# Antibody side chains at an acidic, partly nonpolar site on a LytR/CpsA/Psr domain

The site posed a mixed chemical problem. Its carboxylates and exposed backbone groups are costly to bury without polar partners, yet they lie beside proline, valine and leucine side chains that suit nonpolar contact. The target was a LytR/CpsA/Psr regulator C-terminal domain-containing protein from Litorihabitans aurantiacus, possibly a single domain of it, and the binder was an antibody Fv.

Target sequence: MRVLNGASVQGLAGRVGEVVSGDGWTTVVPGNYTSPQPQVSTIFYNNEDLLDEAQALGALLGIEPITELADVPTITVVLRPDFQE

Starting Fv: VH: QVQLPESGPRLVKPSETLSLTCSVSGESISKSFIGITWIRQHPGKGLEWIGNIYIYGKTNYSPSLKTRLTISIDTSKNQFYLRLNSATAADTAVYYCARLRWVRVRGILYRHNDNVWGQGTTVTVSS VL: DIVMTQSPLSLPVTPGEPASISCRSSQSLLYIFGINFLDWYLQKPGQSPQLLIYLASNRASGVPDRFSGSGSGTYFTLKISRVEAEDVGVYYCMQSLFYPHTFGQGTKVEIK

The two are predicted to dock like this:
């Protein structure tokens, strides 16, 4: 999965990636998010088989919008300024 | 049938801690809950969102209450809790808990939809 | 905090006639794919609030089709096509896009 920092908070993707790894996800890649949309933190997934995993991740992180988007290569957590650690 | 009875002391003295329990009956928390929301209603006023908790423990608090508020869960007891420290008369309200769950809308999962609420419990903060 | 402003705050109605309640948000509630994070609740006298409409336009289970929601961005409307006596109570809009989630002030609907 990817964890992308779109919140302009230094080190946020790395810290959230550590939280996710501590709960059993093993391939967590932090990065930056530069798109203006969506304006709130979101979990993207690319196919139906990943829905239950995406829901569990949303409950873990307190991220409510979980949105199917075929163009993401893997489950992708986008962190925006609304995210509270 | 899932129910969310709220309970706790009906009278709280100023400066003391307001403590409430939201008990889940009719099913296990792990079956259909991703968490709960606490909402309160002051006498003769509208609804105020207080905060929520997800079943893995993540919390979000109203900024106006954040310094005094703790929301917690005990999955083994099928219960959620609210603690509000340093109570004042301004905390007098009916307190509701409401179920959080995921819903799917037109093949896209966006927002959890909550249609299960407790009956509410009245807390008065007074000498 | 997102301020939600309802109009009117008091709505006396005649049974059988239409009713309309508006809700404005201080920021856009529009998400991607045309989804708006705006809900409507009804609190009947002496009861807990109940969900009527979610995501601006979707009726909750068991809600009669005389209730409809519309709008996008910063302006939303709840309509009752033919008011019934059981529809009395206080109607609230709520946004759930940003924390903290916020309610409008409420619109009290009563029979005149």
């Amino acid at each position: 999965m990817r964890v992308l920092n779109g919140a302009s908070v230094q080190g946020l993707a790395g810290r959230v990636g550590e939280v996710v790894s501590g709960d059993g996800w093993t391939t967590v890649v932090p990065g930056n998010y530069t798109s203006p949309q969506p304006q709130v933190s979101t979990i993207f997934y690319n196919n139906e088989d990943l829905l239950d995993e995406a829901q569990a991740l949303g409950a873990l992180l307190g991220i409510e919008p979980i949105t199917e988007l075929a163009d993401v290569p893997t489950i992708t957590v986008v962190l925006r300024p609304d995210f509270q650690e | 049938q899932v129910q969310l009875p709220e309970s706790g002391p009906r009278l709280v003295k100023p400066s003391e801690t307001l403590s409430l329990t939201c008990s889940v009956s009719g099913e296990s928390i792990s079956k259909s809950f991703i968490g709960i929301t606490w909402i309160r209603q002051h006498p003769g006023k509208g609804l105020e969102w207080i905060g929520n908790i997800y079943i893995y423990g993540k919390t979000n608090y109203s900024p106006s209450l954040k310094t005094r508020l703790t929301i917690s869960i005990d999955t083994s007891k099928n219960q959620f809790y609210l603690r509000l420290n340093s109570a004042t008369a301004a905390d007098t309200a009916v307190y509701y808990c409401a179920r959080l769950r995921w819903v799917r809308v037109r093949g896209i999962l966006y927002r959890h939809n909550d249609n299960v609420w407790g009956q509410g419990t009245t807390v008065t903060v007074s000498s | 905090d997102i301020v939600m402003t309802q109009s009117p705050l008091s709505l006396p109605v005649t049974p059988g006639e239409p009713a309309s309640i508006s809700c404005r948000s201080s920021q856009s509630l529009l998400y991607i794919f045309g989804i708006n994070f705006l809900d409507w609740y009804l609190q009947k006298p002496g009861q807990s609030p109940q969900l009527l409409i979610y995501l601006a336009s979707n009726r909750a289970s068991g809600v009669p089709d005389r209730f409809s929601g519309s709008g996008s961005g910063t302006y939303f409307t709840l309509k009752i096509s033919r008011v019934e006596a059981e529809d009395v109570g206080v109607y609230y809009c709520m946004q759930s896009l940003f924390y903290p989630h916020t309610f409008g002030q409420g619109t009290k609907v009563e029979i005149k």

All structures and binding effects described here came from a predictive model, not from experiments. The prefixes H: and L: mark the antibody's heavy and light chains, each numbered sequentially, and unprefixed residues belong to the target. Each mutant was compared with the parent sequence, meaning the best design up to that point.

## Contacts around E64 and V40

The mutant combining H:Y54T, H:Y110H and L:F98E ranked far worse than the starting design. H:Y54 had rested against A59 and G62 and hydrogen-bonded to E64, while L:F98 had covered Q39 and V40. H:Y110 had only grazed the target. The mutant could not be placed reliably, but threonine's short reach and a carboxylate beside valine were both plausible liabilities.

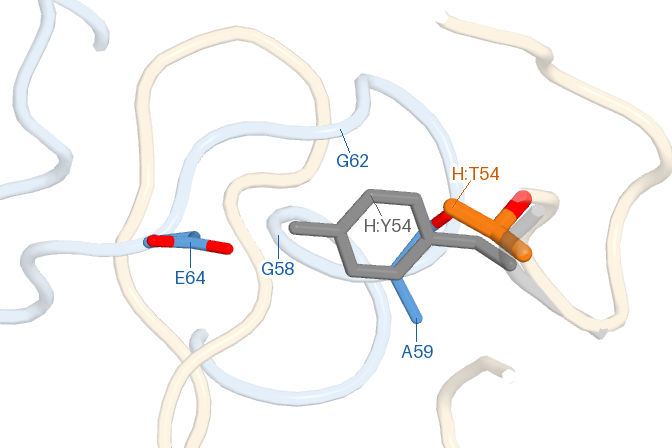
H:Y54T overlaid on the parent pose near A59, G62 and E64, with the old side chain gray, the new one orange and target residues blue. Here and below, any dashes link polar atoms that lie close in one sampled model; the discussion ignores those that don't recur across predictions.

H:R104E, H:H112K and L:Y31N together were predicted to be severely damaging, and the binding mode became uncertain. In the parent sequence, H:R104 had formed a salt bridge with E48, which glutamate would be expected to repel. H:H112 had hydrogen-bonded to E64. L:Y31 had lain against P38, V40 and P65 and hydrogen-bonded to T42 and T67, a span too wide for asparagine.

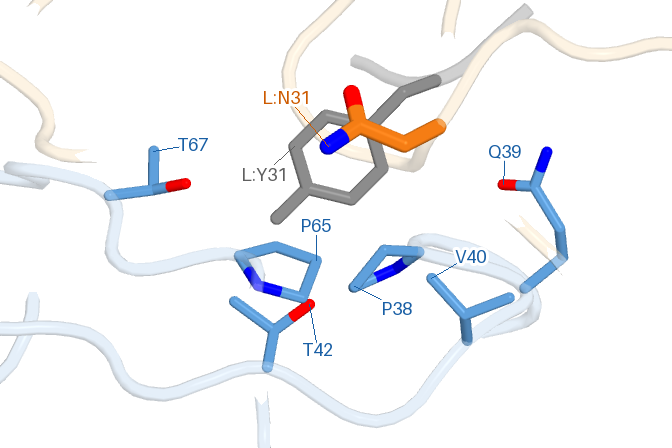
L:Y31N overlaid on the parent pose beside P38, V40, T42, P65 and T67.

## CDR-H2 and neighboring loops

With the single replacement H:Y56K, computed binding went up sharply. The CDR-H2 tyrosine had contacted A59 and L60, whereas lysine retained the L60 contact and reached D23 to form a salt bridge. Its hydrocarbon stem and charged tip apparently suited this border between nonpolar and acidic surface. CDR-H3 also shifted, with H:I108 gaining a backbone hydrogen bond to E68 as H:L109 lost one to I66. This mutant became the parent sequence.

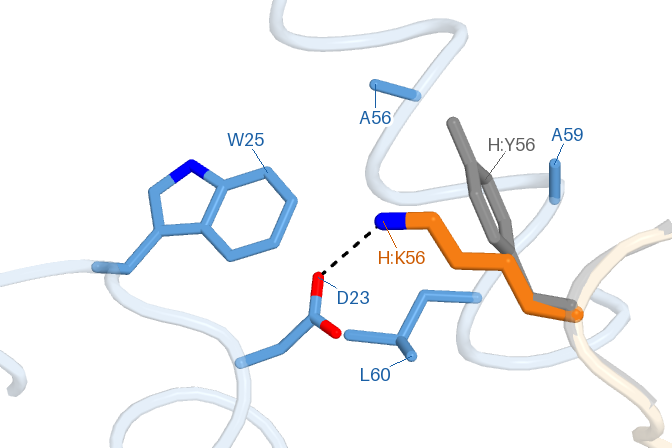
H:Y56K with D23, A59 and L60.

A mutant carrying H:K56N, H:Y61W and L:Y99D ranked much worse. H:N56 hydrogen-bonded to the A59 backbone but gave up both D23 and L60. H:W61 lacked its predecessor's backbone hydrogen bond to Q84, although L:D99 gained a bond to that residue. Loss of the salt bridge probably contributed, but the accompanying replacements prevented a firm assignment.

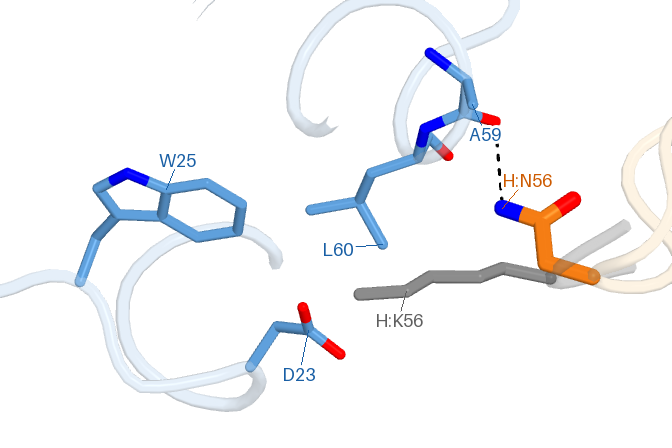
H:K56N near D23, A59 and L60.

Computed binding also fell steeply with H:Y61N, H:L109E and L:F98W, for which no dependable complex emerged. The original residues had supplied, respectively, a backbone hydrogen bond to Q84, contact with P65 and T67, and contact with Q39 and V40. Glutamate in place of a CDR-H3 leucine may have brought an unpaired charge against an already acidic target.

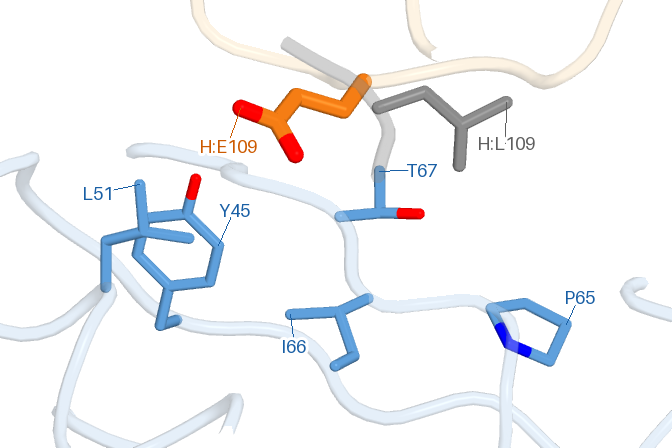
H:L109E near L51, P65, I66 and T67.

The combination of H:N52K, H:I55P and L:F98Y was predicted to be advantageous. H:N52 had scarcely reached E64, but the longer lysine lay against it and formed a salt bridge. H:P55 only brushed A59, and L:Y98 kept the V40 contact. Elsewhere, H:L109 gained contact with L51 and Q55, while H:K56 lost L60. The new charge pair was the most evident explanation, though it was not tested alone. All three replacements entered the parent sequence.

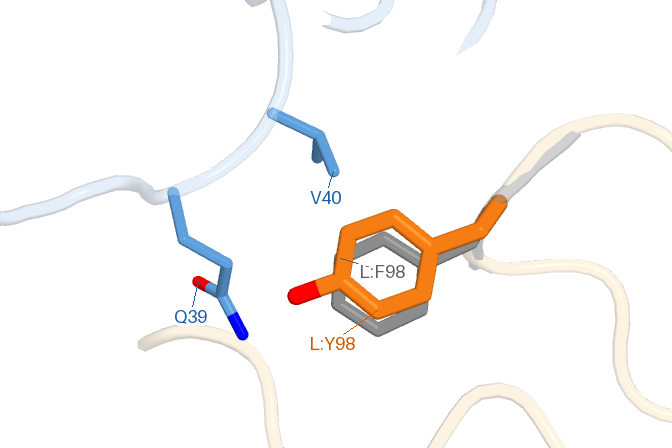
L:F98Y beside Q39 and V40.

## CDR-L1 and the P38–P65 surface

H:L100Y, H:Y110F and L:Y31I gave a mutant that ranked far worse and had no well-defined placement. Both heavy-chain residues had been marginal neighbors of E64, whereas L:Y31 had been extensively engaged. Branched isoleucine may have been a poor substitute for a flat ring against P38 and P65, although the heavy-chain replacements could also have disturbed CDR-H3.

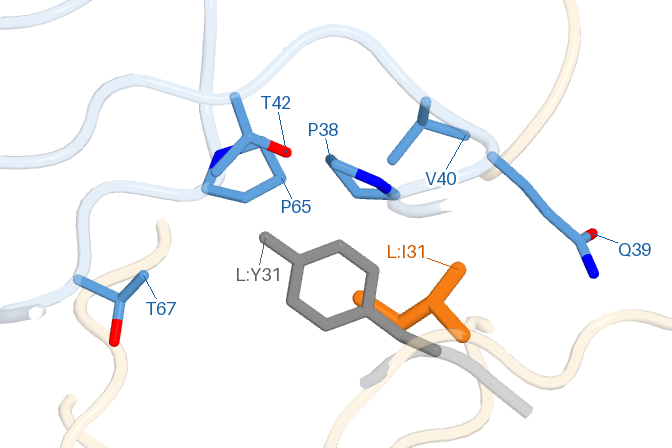
L:Y31I overlaid on the parent pose near P38, V40, T42 and P65.

H:F33A, H:L100F and L:L30F were predicted to be tolerated, leaving the ranking about level. Faint heavy-chain contacts with A59 and E64 disappeared, as did the backbone hydrogen bond from L:L30 to Q39. H:Y54 lost its bond to E64, while H:I108 regained one to the E68 backbone. Gains and losses may have offset each other, and the parent sequence was kept.

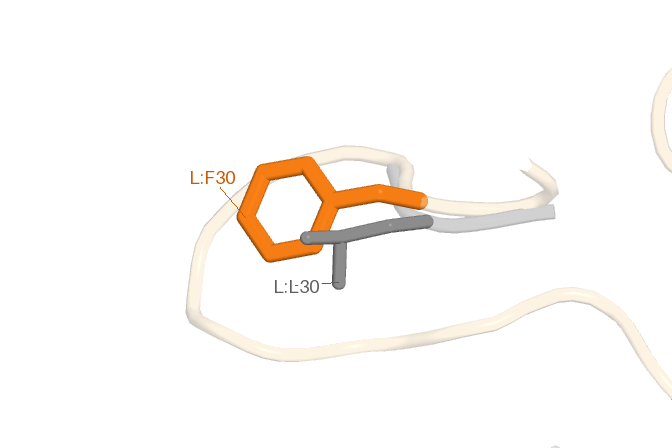
L:L30F, with no target residue close enough to be drawn.

With H:P55G, H:L100N and L:Y31S, computed binding went down markedly. None of the new residues contacted the target consistently. The heavy-chain positions had offered little direct contact to lose, but serine abandoned everything L:Y31 had provided at P38, V40, T42, P65 and T67. A small hydroxyl-bearing side chain did not appear to replace the ring.

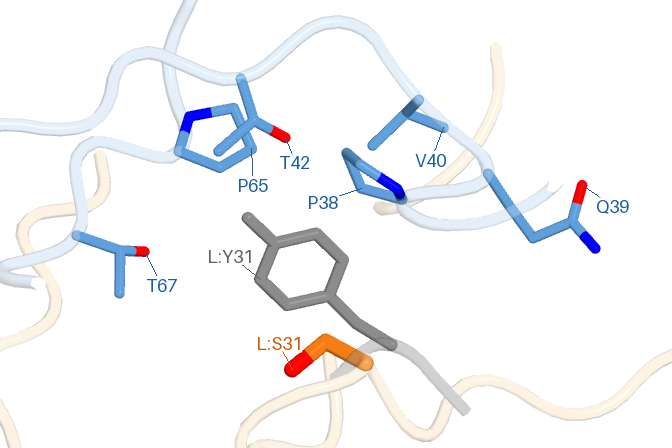
L:Y31S with P38, V40, T42, P65 and T67.

The mutant with H:S32R, H:Y61T and L:Y31F ranked better and became the parent sequence. L:F31 covered P38, V40, T42 and P65 without tyrosine's hydrogen bonds. Alongside the asparagine, isoleucine and serine mutants, this suggested that the ring mattered more than the hydroxyl. H:T61 preserved the backbone bond to Q84, and H:R32, like the serine before it, made no persistent contact. The contacts did not reveal which replacement produced the gain.

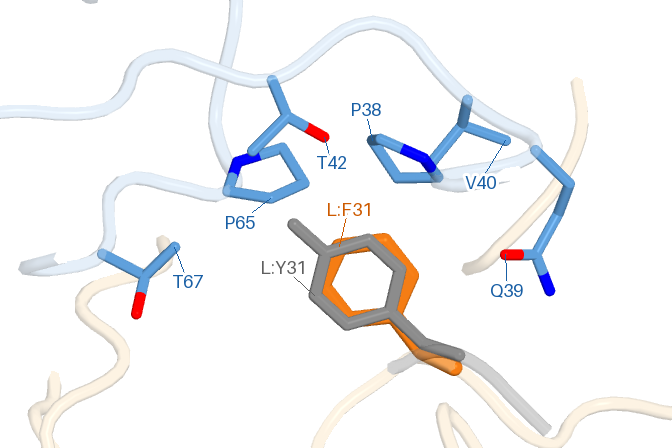
L:Y31F with P38, V40, T42 and P65.

## Heavy-chain contacts along the acidic surface

Introducing H:F33K, H:G107K and H:Y110R was predicted to be highly damaging, and the model no longer settled on a binding mode. H:F33 had made no stable contact, H:G107 had skimmed I66 through E68, and H:Y110 had lain just within reach of E64. These sparse contacts did not explain the loss, but extra positive charge was evidently not sufficient in itself.

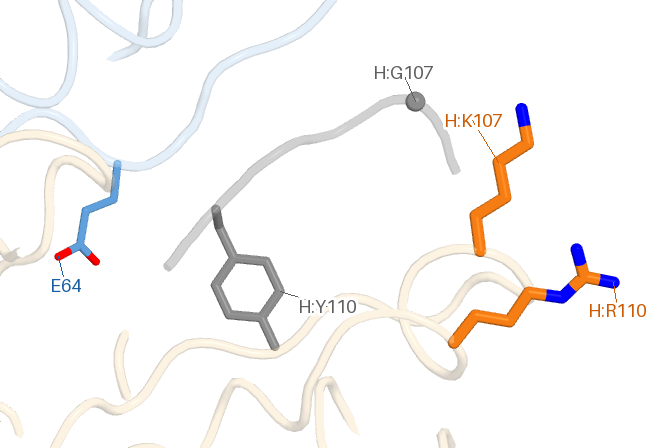
H:G107K and H:Y110R overlaid on the parent pose near E64.

H:R111L alone left computed binding essentially unchanged and was not carried forward. Arginine had hydrogen-bonded to the backbones of G58 and I63 and rested against E64. Leucine kept only the E64 contact, suggesting that those bonds added little net benefit, perhaps because they merely replaced bonds to water.

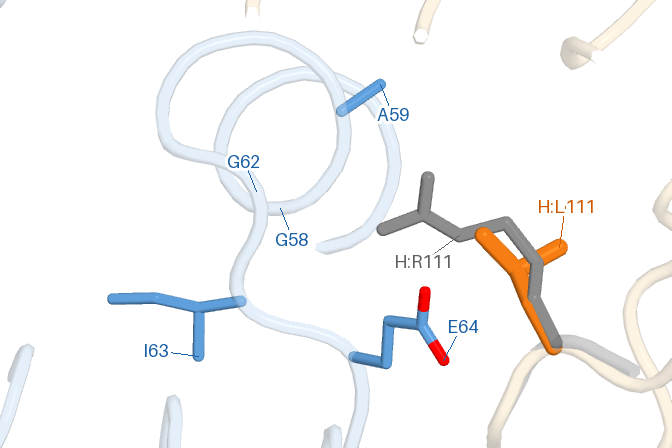
H:R111L near G58, I63 and E64.

The mutant containing H:N60R, H:G107K and H:Y110R ranked worse. H:K107 formed salt bridges with E48 and E68, where glycine had made little contact, while H:R110 did not engage the target. H:R60 exchanged asparagine's hydrogen bond to the G62 backbone for bonds to the D82 backbone and Q84, and H:T61 lost its own bond to Q84. The added salt bridges did not offset the costs of this combination.

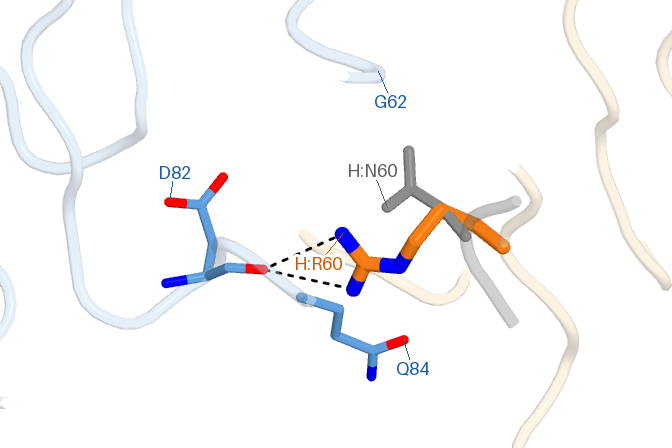
H:N60R among G62, D82 and Q84.

Computed binding went down with H:K56R, H:K58H and H:W102M. H:R56 preserved the D23 salt bridge, though with less packing. H:H58 remained against L60 and L61 but hydrogen-bonded to the backbone of L61 instead of Q84. H:M102 retained Q55 while losing the tryptophan's contacts with E64 and I66, so the smaller covering surface was a plausible cause.

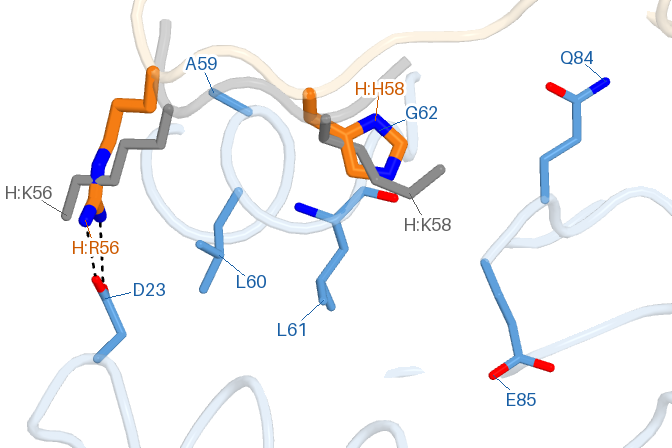
H:K58H and H:K56R near D23, L60, L61 and Q84.

H:Y54F, H:Y110T and L:Y98F were jointly predicted to be damaging. H:F54 still contacted A59, G62 and E64 but could not hydrogen-bond to the carboxylate. L:F98 retained Q39 and V40, and H:T110 remained peripheral. Covering E64 without a hydroxyl may have been costly, although the same bond had vanished in an earlier, tolerated mutant that kept the tyrosine.

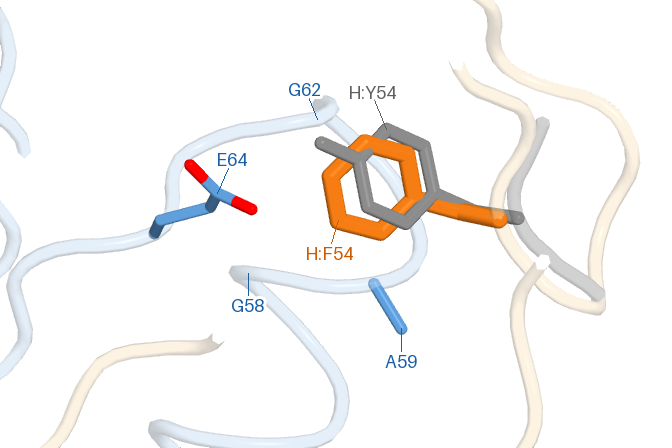
H:Y54F with A59, G62 and E64.

On its own, H:N60R ranked worse than the parent sequence. Arginine again left G62 for D82 and Q84, while H:T61 lost its backbone bond to Q84 and H:K52 lost packing against E64. The longer side chain appeared to gain contacts at its neighbors' expense, which could also account for the decline when it accompanied H:G107K and H:Y110R.

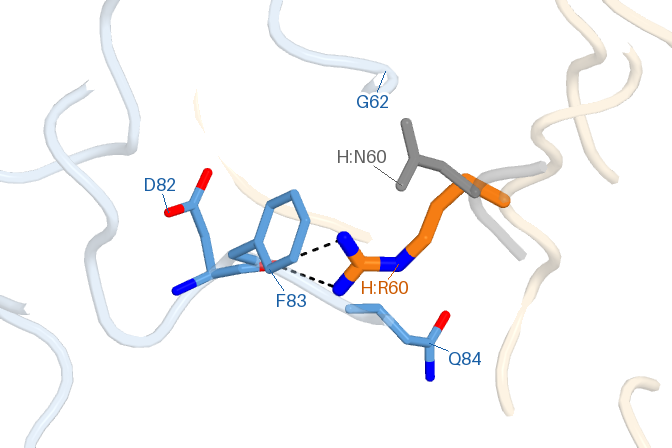
H:N60R with G62, D82, F83 and Q84.

## The resulting interface

The best design carried H:S32R, H:N52K, H:I55P, H:Y56K, H:Y61T, L:Y31F and L:F98Y. It ranked far better than the starting Fv, and its interface was predicted with confidence.

Final Fv: VH: QVQLPESGPRLVKPSETLSLTCSVSGESISKRFIGITWIRQHPGKGLEWIGKIYPKGKTNTSPSLKTRLTISIDTSKNQFYLRLNSATAADTAVYYCARLRWVRVRGILYRHNDNVWGQGTTVTVSS VL: DIVMTQSPLSLPVTPGEPASISCRSSQSLLFIFGINFLDWYLQKPGQSPQLLIYLASNRASGVPDRFSGSGSGTYFTLKISRVEAEDVGVYYCMQSLYYPHTFGQGTKVEIK

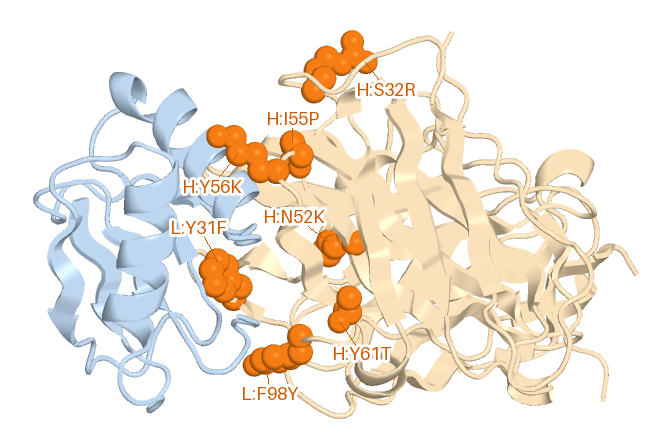
The whole final complex, with the target pale blue, the binder pale orange and side chains that differ from the start shown as orange spheres.

The predictions favored positive charges placed within reach of particular carboxylates. Lysine at H:56, paired with D23, had the strongest support because it was tested alone. H:K52 at E64 and H:R104 at E48 fitted the same pattern. They also favored aromatic cover, with a ring at L:31 over P38, V40 and P65, tyrosine at L:98 beside V40, H:W102 across Q55, E64 and I66, and H:Y54 offering a hydroxyl to E64. H:K58 and H:L109 supplied further packing and bonds to the target backbone, and the compact H:N60 was preferred to arginine. H:111 accepted leucine as readily as arginine.

The predictions disfavored mutants that removed the ring at L:31, introduced acidic side chains at the interface, or added basic residues at H:107 and H:110. Every mutant that replaced H:Y110 ranked worse despite that residue's modest contacts, so retaining it was the safer choice. Because these replacements came in combinations, the evidence weighed against the combinations more firmly than against any single residue.